The target is an ANTAR domain-containing protein from Rhodococcus sp. NBC_00297.

Target sequence: MSQHQPADSPDDTKQAARLRSALDHRRIEAMAVGIVMVIDDVGILEATARIAADAQRQGMDIHALAATICHTRIYP

Starting binder, a nanobody, numbered sequentially along its chain: QVQLVESGGGLVQAGGSLRLSCAASGFIFSRYAIHWYRQAPGKEREWVAAIIISIGETHYADSVKGRFTISRDNAKNTVYLQMNSLKPEDTAVYYCNVYVEEGRGRSENYWGQGTQVTVSS

All structures and effects here come from comparing computed models of the interface, not from measurement.

In the variant carrying R104D and S107G, the binder's predicted hold on the target is stronger. Both replacements lie in CDR3. Arg104 has no steady contact with the target, whereas Asp104 grazes the target's Ile39. Gly107, like the serine before it, only brushes the target's Ile74, Tyr75 and Pro76. Reversing a charge and removing a side chain could each help the loop settle, but these light contacts do not explain the gain or tell us which replacement supplies it. This variant becomes the template, the best design so far, on which the next replacements are made.

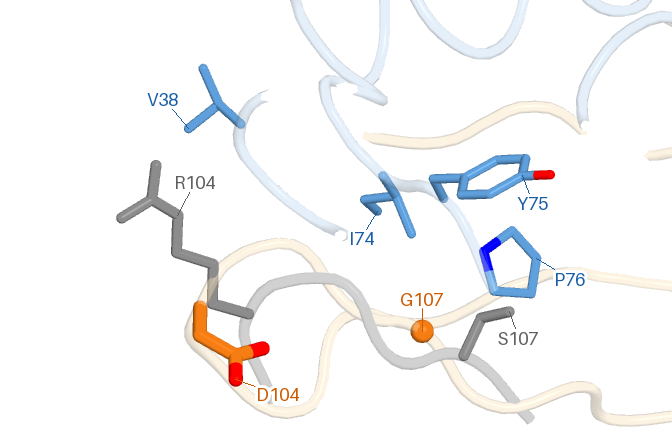
R104D and S107G, with old side chains in gray, new ones in orange, and the target's Val38, Ile74, Tyr75 and Pro76 in blue. Each close-up shows one of several predicted models, with close polar atoms joined by dashes; the description keeps to bonds found in a majority of the models.

For binding to the target, G105L with G107W is predicted to be very harmful. In the template, the binder's Gly105 makes a backbone-to-backbone hydrogen bond with the target's Tyr75, and Gly107 lies lightly against the same stretch. With leucine and tryptophan in their places, the model finds no reliable binding arrangement. Glycine permits close approach and backbone angles that other residues resist, so one or both bulky side chains probably prevent this fit. The template stays.

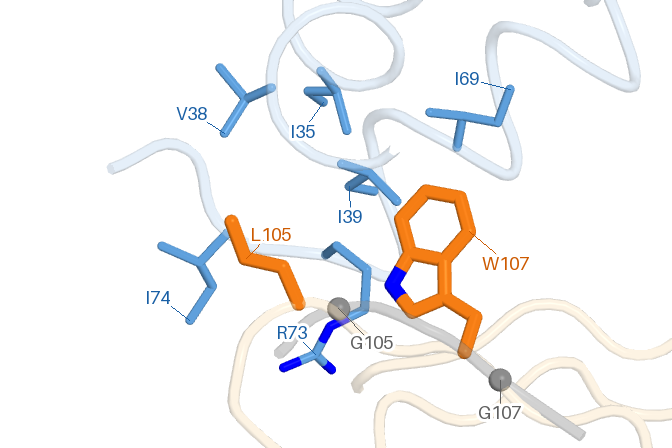
G105L and G107W, shown with target residues including Ile35, Val38, Ile39, Arg73 and Ile74.

Basically, I52P pushes predicted binding sharply downward. The binder's Ile52, in CDR2, rests against Ala67, Thr68 and His71 on a target helix. With proline there, the binder cannot be placed with confidence. Proline offers less reach, restricts the backbone and lacks an amide hydrogen, so it may both remove packing and distort CDR2. We keep isoleucine.

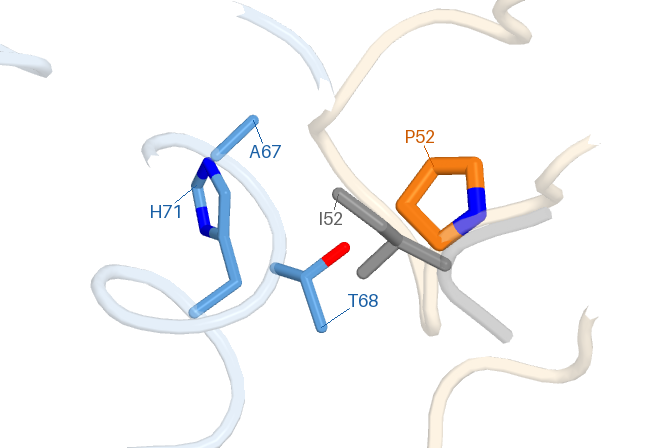
I52P, with the variant laid onto the template's pose beside the target's Ala67, Thr68 and His71.

In the Y99I variant, the modelled grip on the target is firmer. Tyr99, in CDR3, hydrogen-bonds to the target's Gln58 and leans on its Pro76. Isoleucine gives up that hydrogen bond but keeps the proline contact, and the binder's His35 gains a hydrogen bond to the target's Thr68. A compact hydrophobic side chain may let the surfaces seat better than an aromatic ring does. Notice that losing a hydrogen bond need not mean a worse design. Y99I joins the template.

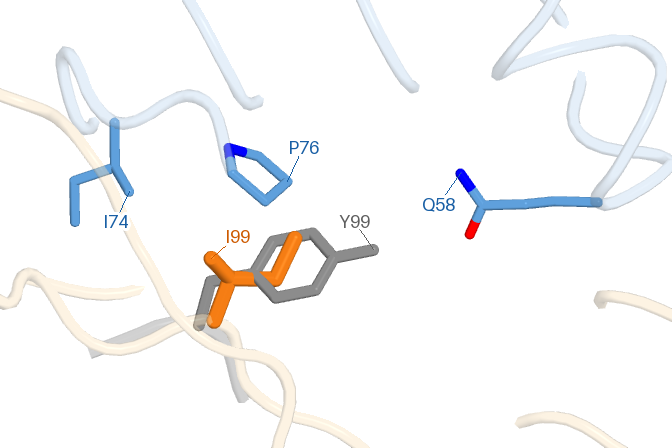
Y99I, shown with the target's Gln58, Ile74 and Pro76.

For target binding, I52V is computed to be harmful. In the current template, the binder's Ile52 touches the target's Ala67 and His71, while valine retains only His71. Valine has the same branching near the backbone but is one carbon shorter, which suggests that isoleucine's extra reach matters on this helix. The template is unchanged.

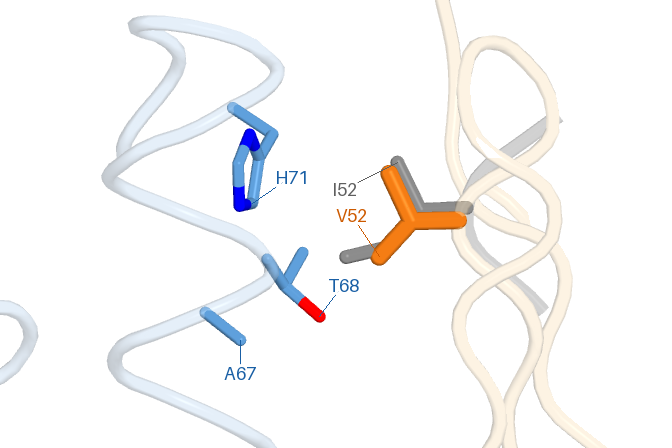
I52V, shown with the target's Ala67, Thr68 and His71.

Taken together, R31K and A50T push expected binding upward. In CDR1, lysine keeps the positive charge of Arg31 and its faint contact with the target's Thr72. In CDR2, Ala50 has no lasting contact, whereas the larger Thr50 just reaches the target's Met60 and Thr68. Meanwhile, the hydrogen bond from the binder's His35 to Thr68 disappears. Threonine may fill a little spare room, but the pair is not tested separately, so neither replacement can take the credit. Both enter the template.

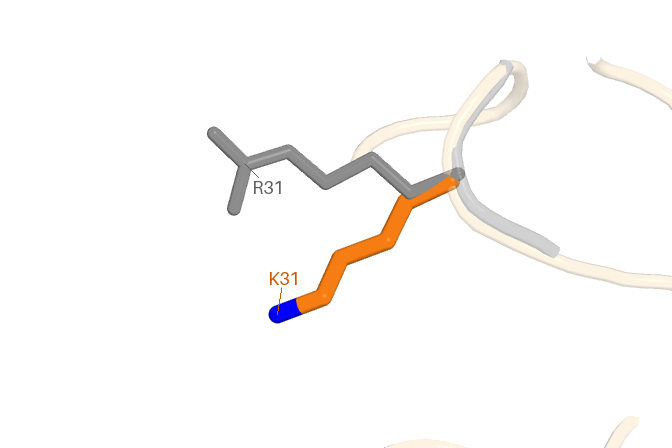
R31K, with no target residue near enough to be drawn.

In the variant with H59F and R106V, the predicted hold is essentially unchanged. In CDR2, His59 contacts the target's Ala64, and phenylalanine extends this to His63 and Ala67. In CDR3, Arg106 forms a salt bridge with the target's Asp40, while valine only skims Ile39, Ile74 and Tyr75. Added packing may offset the lost charge pair, or neither may matter much. Neither replacement is kept.

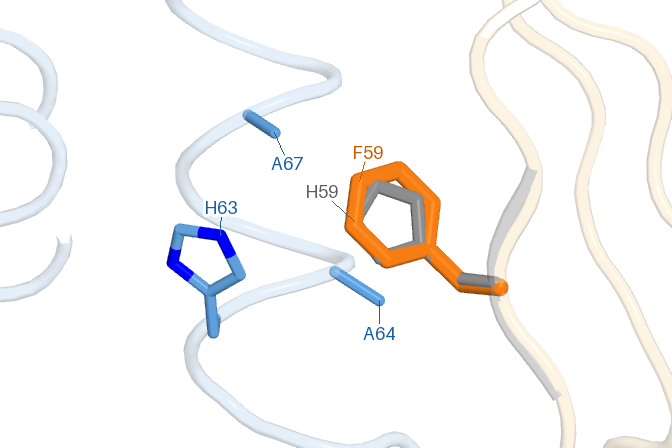
H59F, shown with the target's His63, Ala64 and Ala67.

For binding, E101A is predicted to be beneficial. Glutamate and alanine at this CDR3 position both lie against the target's Ile74. Alanine preserves the contact without holding a charge next to a hydrophobic side chain, a plausible source of the gain. Contacts also shift elsewhere: the binder's Thr50 now packs against the target's Met60, its His59 reaches Ala67, and its framework Tyr37 moves its hydrogen bond from the side chain of the target's Gln58 to that residue's backbone. A small replacement seems able to reseat the wider interface. E101A is carried forward.

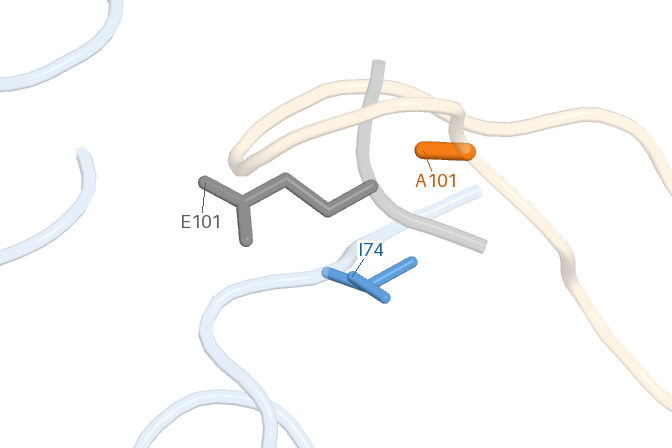
E101A, shown with the target's Ile74.

Basically, R106M moves computed binding almost nowhere. In this template, the binder's Arg106 looks busy: it forms salt bridges with the target's Asp40 and Asp54, lies against Tyr75 and Pro76, and hydrogen-bonds to the Pro76 backbone. Methionine makes only glancing contact with Tyr75 and Pro76. However, arginine also sits near the target's positively charged Arg50 and Arg57, so repulsion and the cost of shedding water may cancel its attractions. That would also fit the neutral result for the variant containing valine here. Arg106 stays.

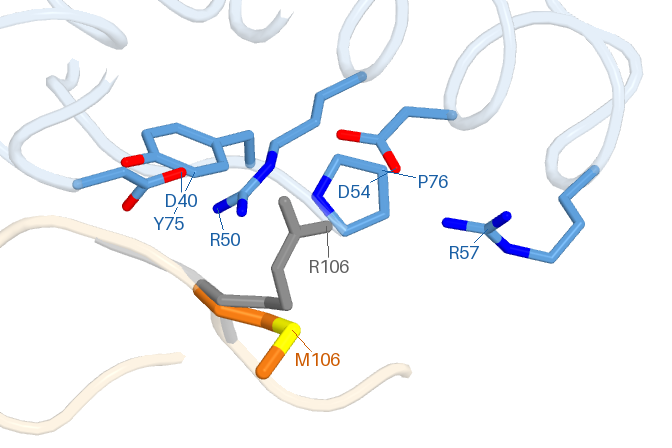
R106M, shown with the target's Asp40, Arg50, Asp54, Arg57, Tyr75 and Pro76.

In the variant combining I99F and A101L, the modelled hold is much weaker. These CDR3 positions keep their partners on the target, Ile74 and Pro76 for position 99 and Ile74 for position 101. Elsewhere, the binder's Tyr37 loses its packing and backbone hydrogen bond with the target's Gln58, returning to a side-chain bond, and the binder's His59 leaves Ala67. The added bulk may prop the surfaces apart. We cannot divide the blame, but this reading agrees with the earlier gains from shrinking each position. The template stands.

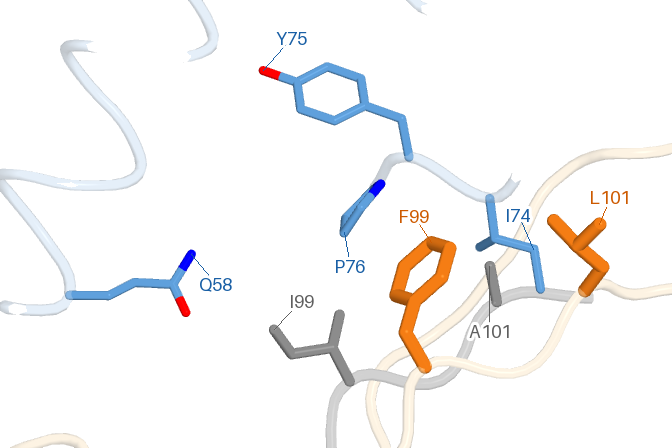
I99F and A101L, shown with the target's Gln58, Ile74, Tyr75 and Pro76.

For binding to the target, G105D with G107M is expected to be severely damaging. In the template, CDR3 pairs backbone to backbone with a target loop, Gly105 bonding to Arg73 and Tyr75, and Gly107 to Tyr75. Asp105 has no stable contact, and Met107 rests on the target's Ile74 in place of the hydrogen bond. The binder's Tyr37, Thr50 and Ala101 also lose their packing against Gln58, Met60 and Ile74, respectively. As with leucine and tryptophan, side chains at one or both positions seem to obstruct the backbone pairing. Both glycines remain.

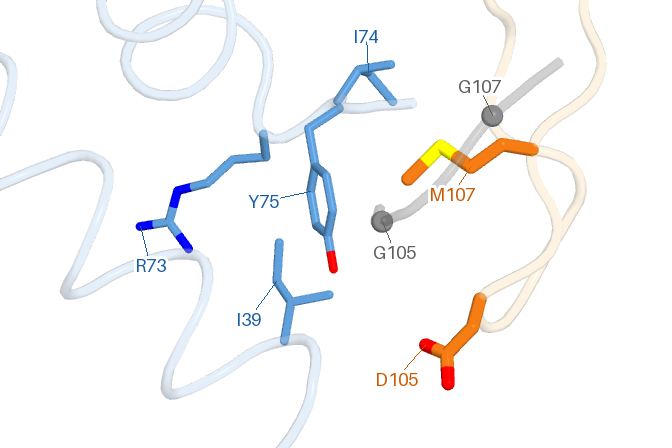
G105D and G107M, shown with the target's Ile39, Arg73, Ile74 and Tyr75.

Basically, D104T leaves predicted binding where it is. Asp104, in CDR3, now both lies against the target's Arg73 and forms a salt bridge with it. Threonine keeps the packing without the charge pair, and the binder's Arg106 loses its packing against the target's Pro76. The salt bridge therefore appears to add little, as is common when water competes for the charges. The template retains aspartate.

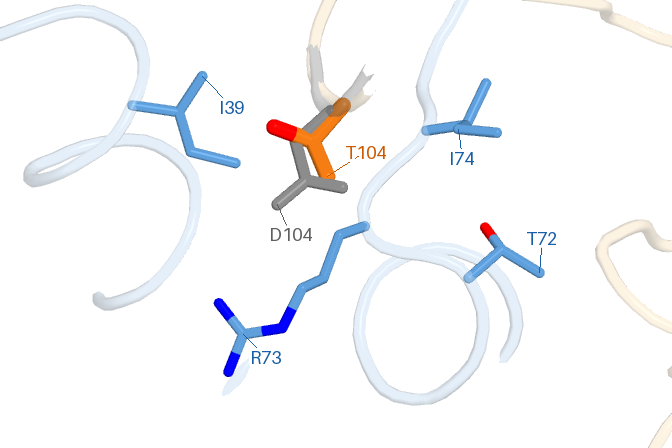
D104T, shown with the target's Ile39, Thr72, Arg73 and Ile74.

With T50P and I52L, the binder's computed hold is far weaker. In CDR2, Pro50 loses threonine's contact with the target's Met60, while Leu52 touches Ala67, Thr68 and His71 just as isoleucine does. The binder's Tyr37 again trades its packing and backbone bond with the target's Gln58 for a side-chain bond, and Arg106 loses its salt bridge to the target's Asp54. Proline may disturb the strand leading into the loop, although leucine's different branching could also contribute. Neither is adopted.

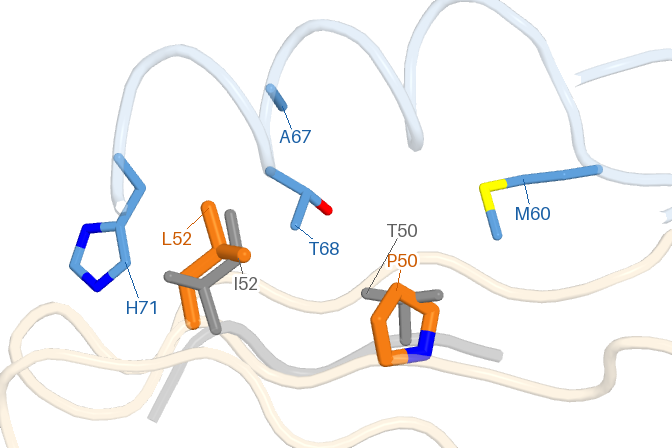
T50P and I52L, shown with the target's Met60, Ala67, Thr68 and His71.

For binding, I55R is predicted to be strongly detrimental. Both side chains at this CDR2 position contact the target's His71, but arginine puts a long, charged group where a compact hydrophobic one sat. The binder's Tyr37 shifts on the target's Gln58 in the same way as in the last variant, and its His59 loses Ala67. Arginine presumably suits the histidine's surroundings poorly and unsettles the whole fit. Ile55 is retained.

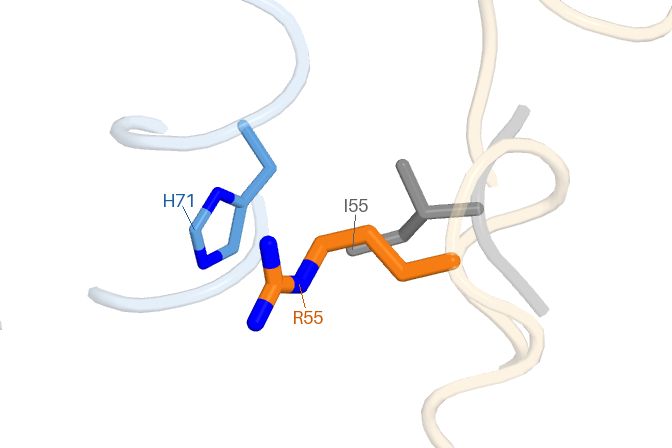
I55R, shown with the target's His71.

Together, Y32F and G103S push modelled binding in neither direction. In CDR1, phenylalanine rests on the target's Ile74 as Tyr32 does, suggesting that the hydroxyl is dispensable. In CDR3, Ser103 only grazes Ile74, like the glycine it replaces. The binder's Ile99 loses its Ile74 contact with no evident overall cost. So not every glycine in this loop is sensitive to replacement. We keep the template.

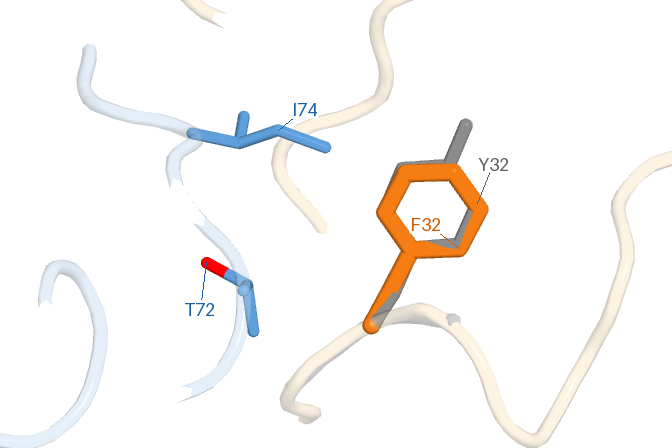
Y32F, shown with the target's Thr72 and Ile74.

In the E57S variant, the predicted hold is about the same. Glu57, in CDR2, makes only marginal contact with the target's Ala67 and His71, and serine makes no consistent contact. The salt bridge between the binder's Asp104 and the target's Arg73 also disappears, another sign that it contributes little. Position 57 appears peripheral, and the replacement is not kept.

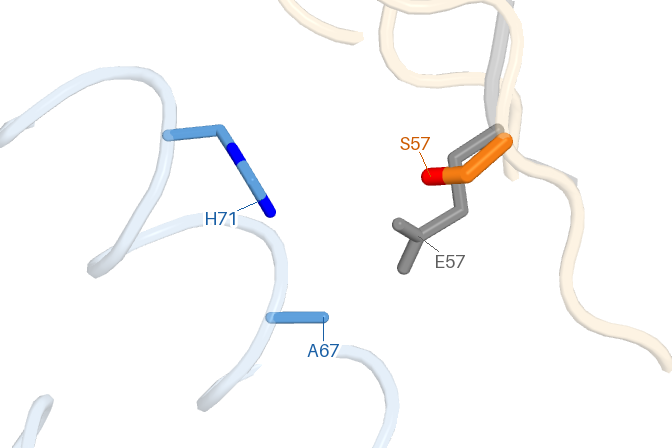
E57S, shown with the target's Ala67 and His71.

The best design is therefore the template established by E101A, which carries R31K, A50T, Y99I, E101A, R104D and S107G. Its interface is modelled with confidence, and it is predicted to bind far better than the starting nanobody.

Final sequence: QVQLVESGGGLVQAGGSLRLSCAASGFIFSKYAIHWYRQAPGKEREWVATIIISIGETHYADSVKGRFTISRDNAKNTVYLQMNSLKPEDTAVYYCNVIVAEGDGRGENYWGQGTQVTVSS

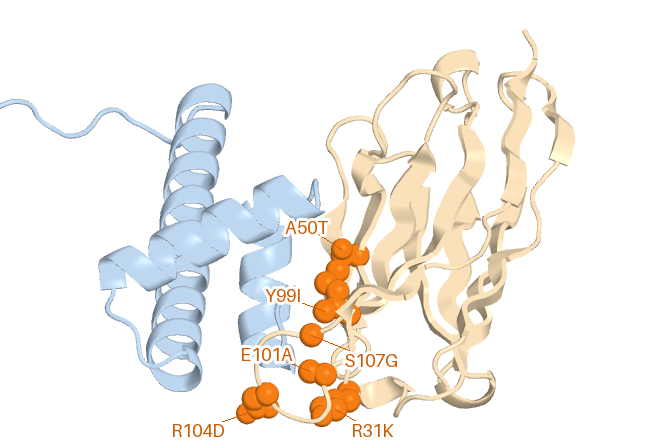
The whole final complex, with the target in pale blue, the binder in pale orange, and side chains that differ from the start as orange spheres.

The predictions favor a binder that fits two neighboring parts of this target closely. Along the helix bearing Ala67, Thr68 and His71, they favor isoleucine at binder positions 52 and 55. Beside these, the binder's His35, Trp47 and Thr50 cover the target's Met60, while Tyr37, Asn97 and Asn109 hydrogen-bond to its Gln58, though of these only position 50 is varied. Against the target loop from Arg73 to Pro76, the predictions favor compact, nonpolar side chains, Ile99 and Ala101, and glycines at 105 and 107 that let the backbones pair. The binder's salt bridges from positions 104 and 106 appear optional. The things to avoid are added bulk across positions 99 and 101 or across the two pairing glycines, a shorter side chain or proline at 52, arginine at 55, and possibly proline at 50.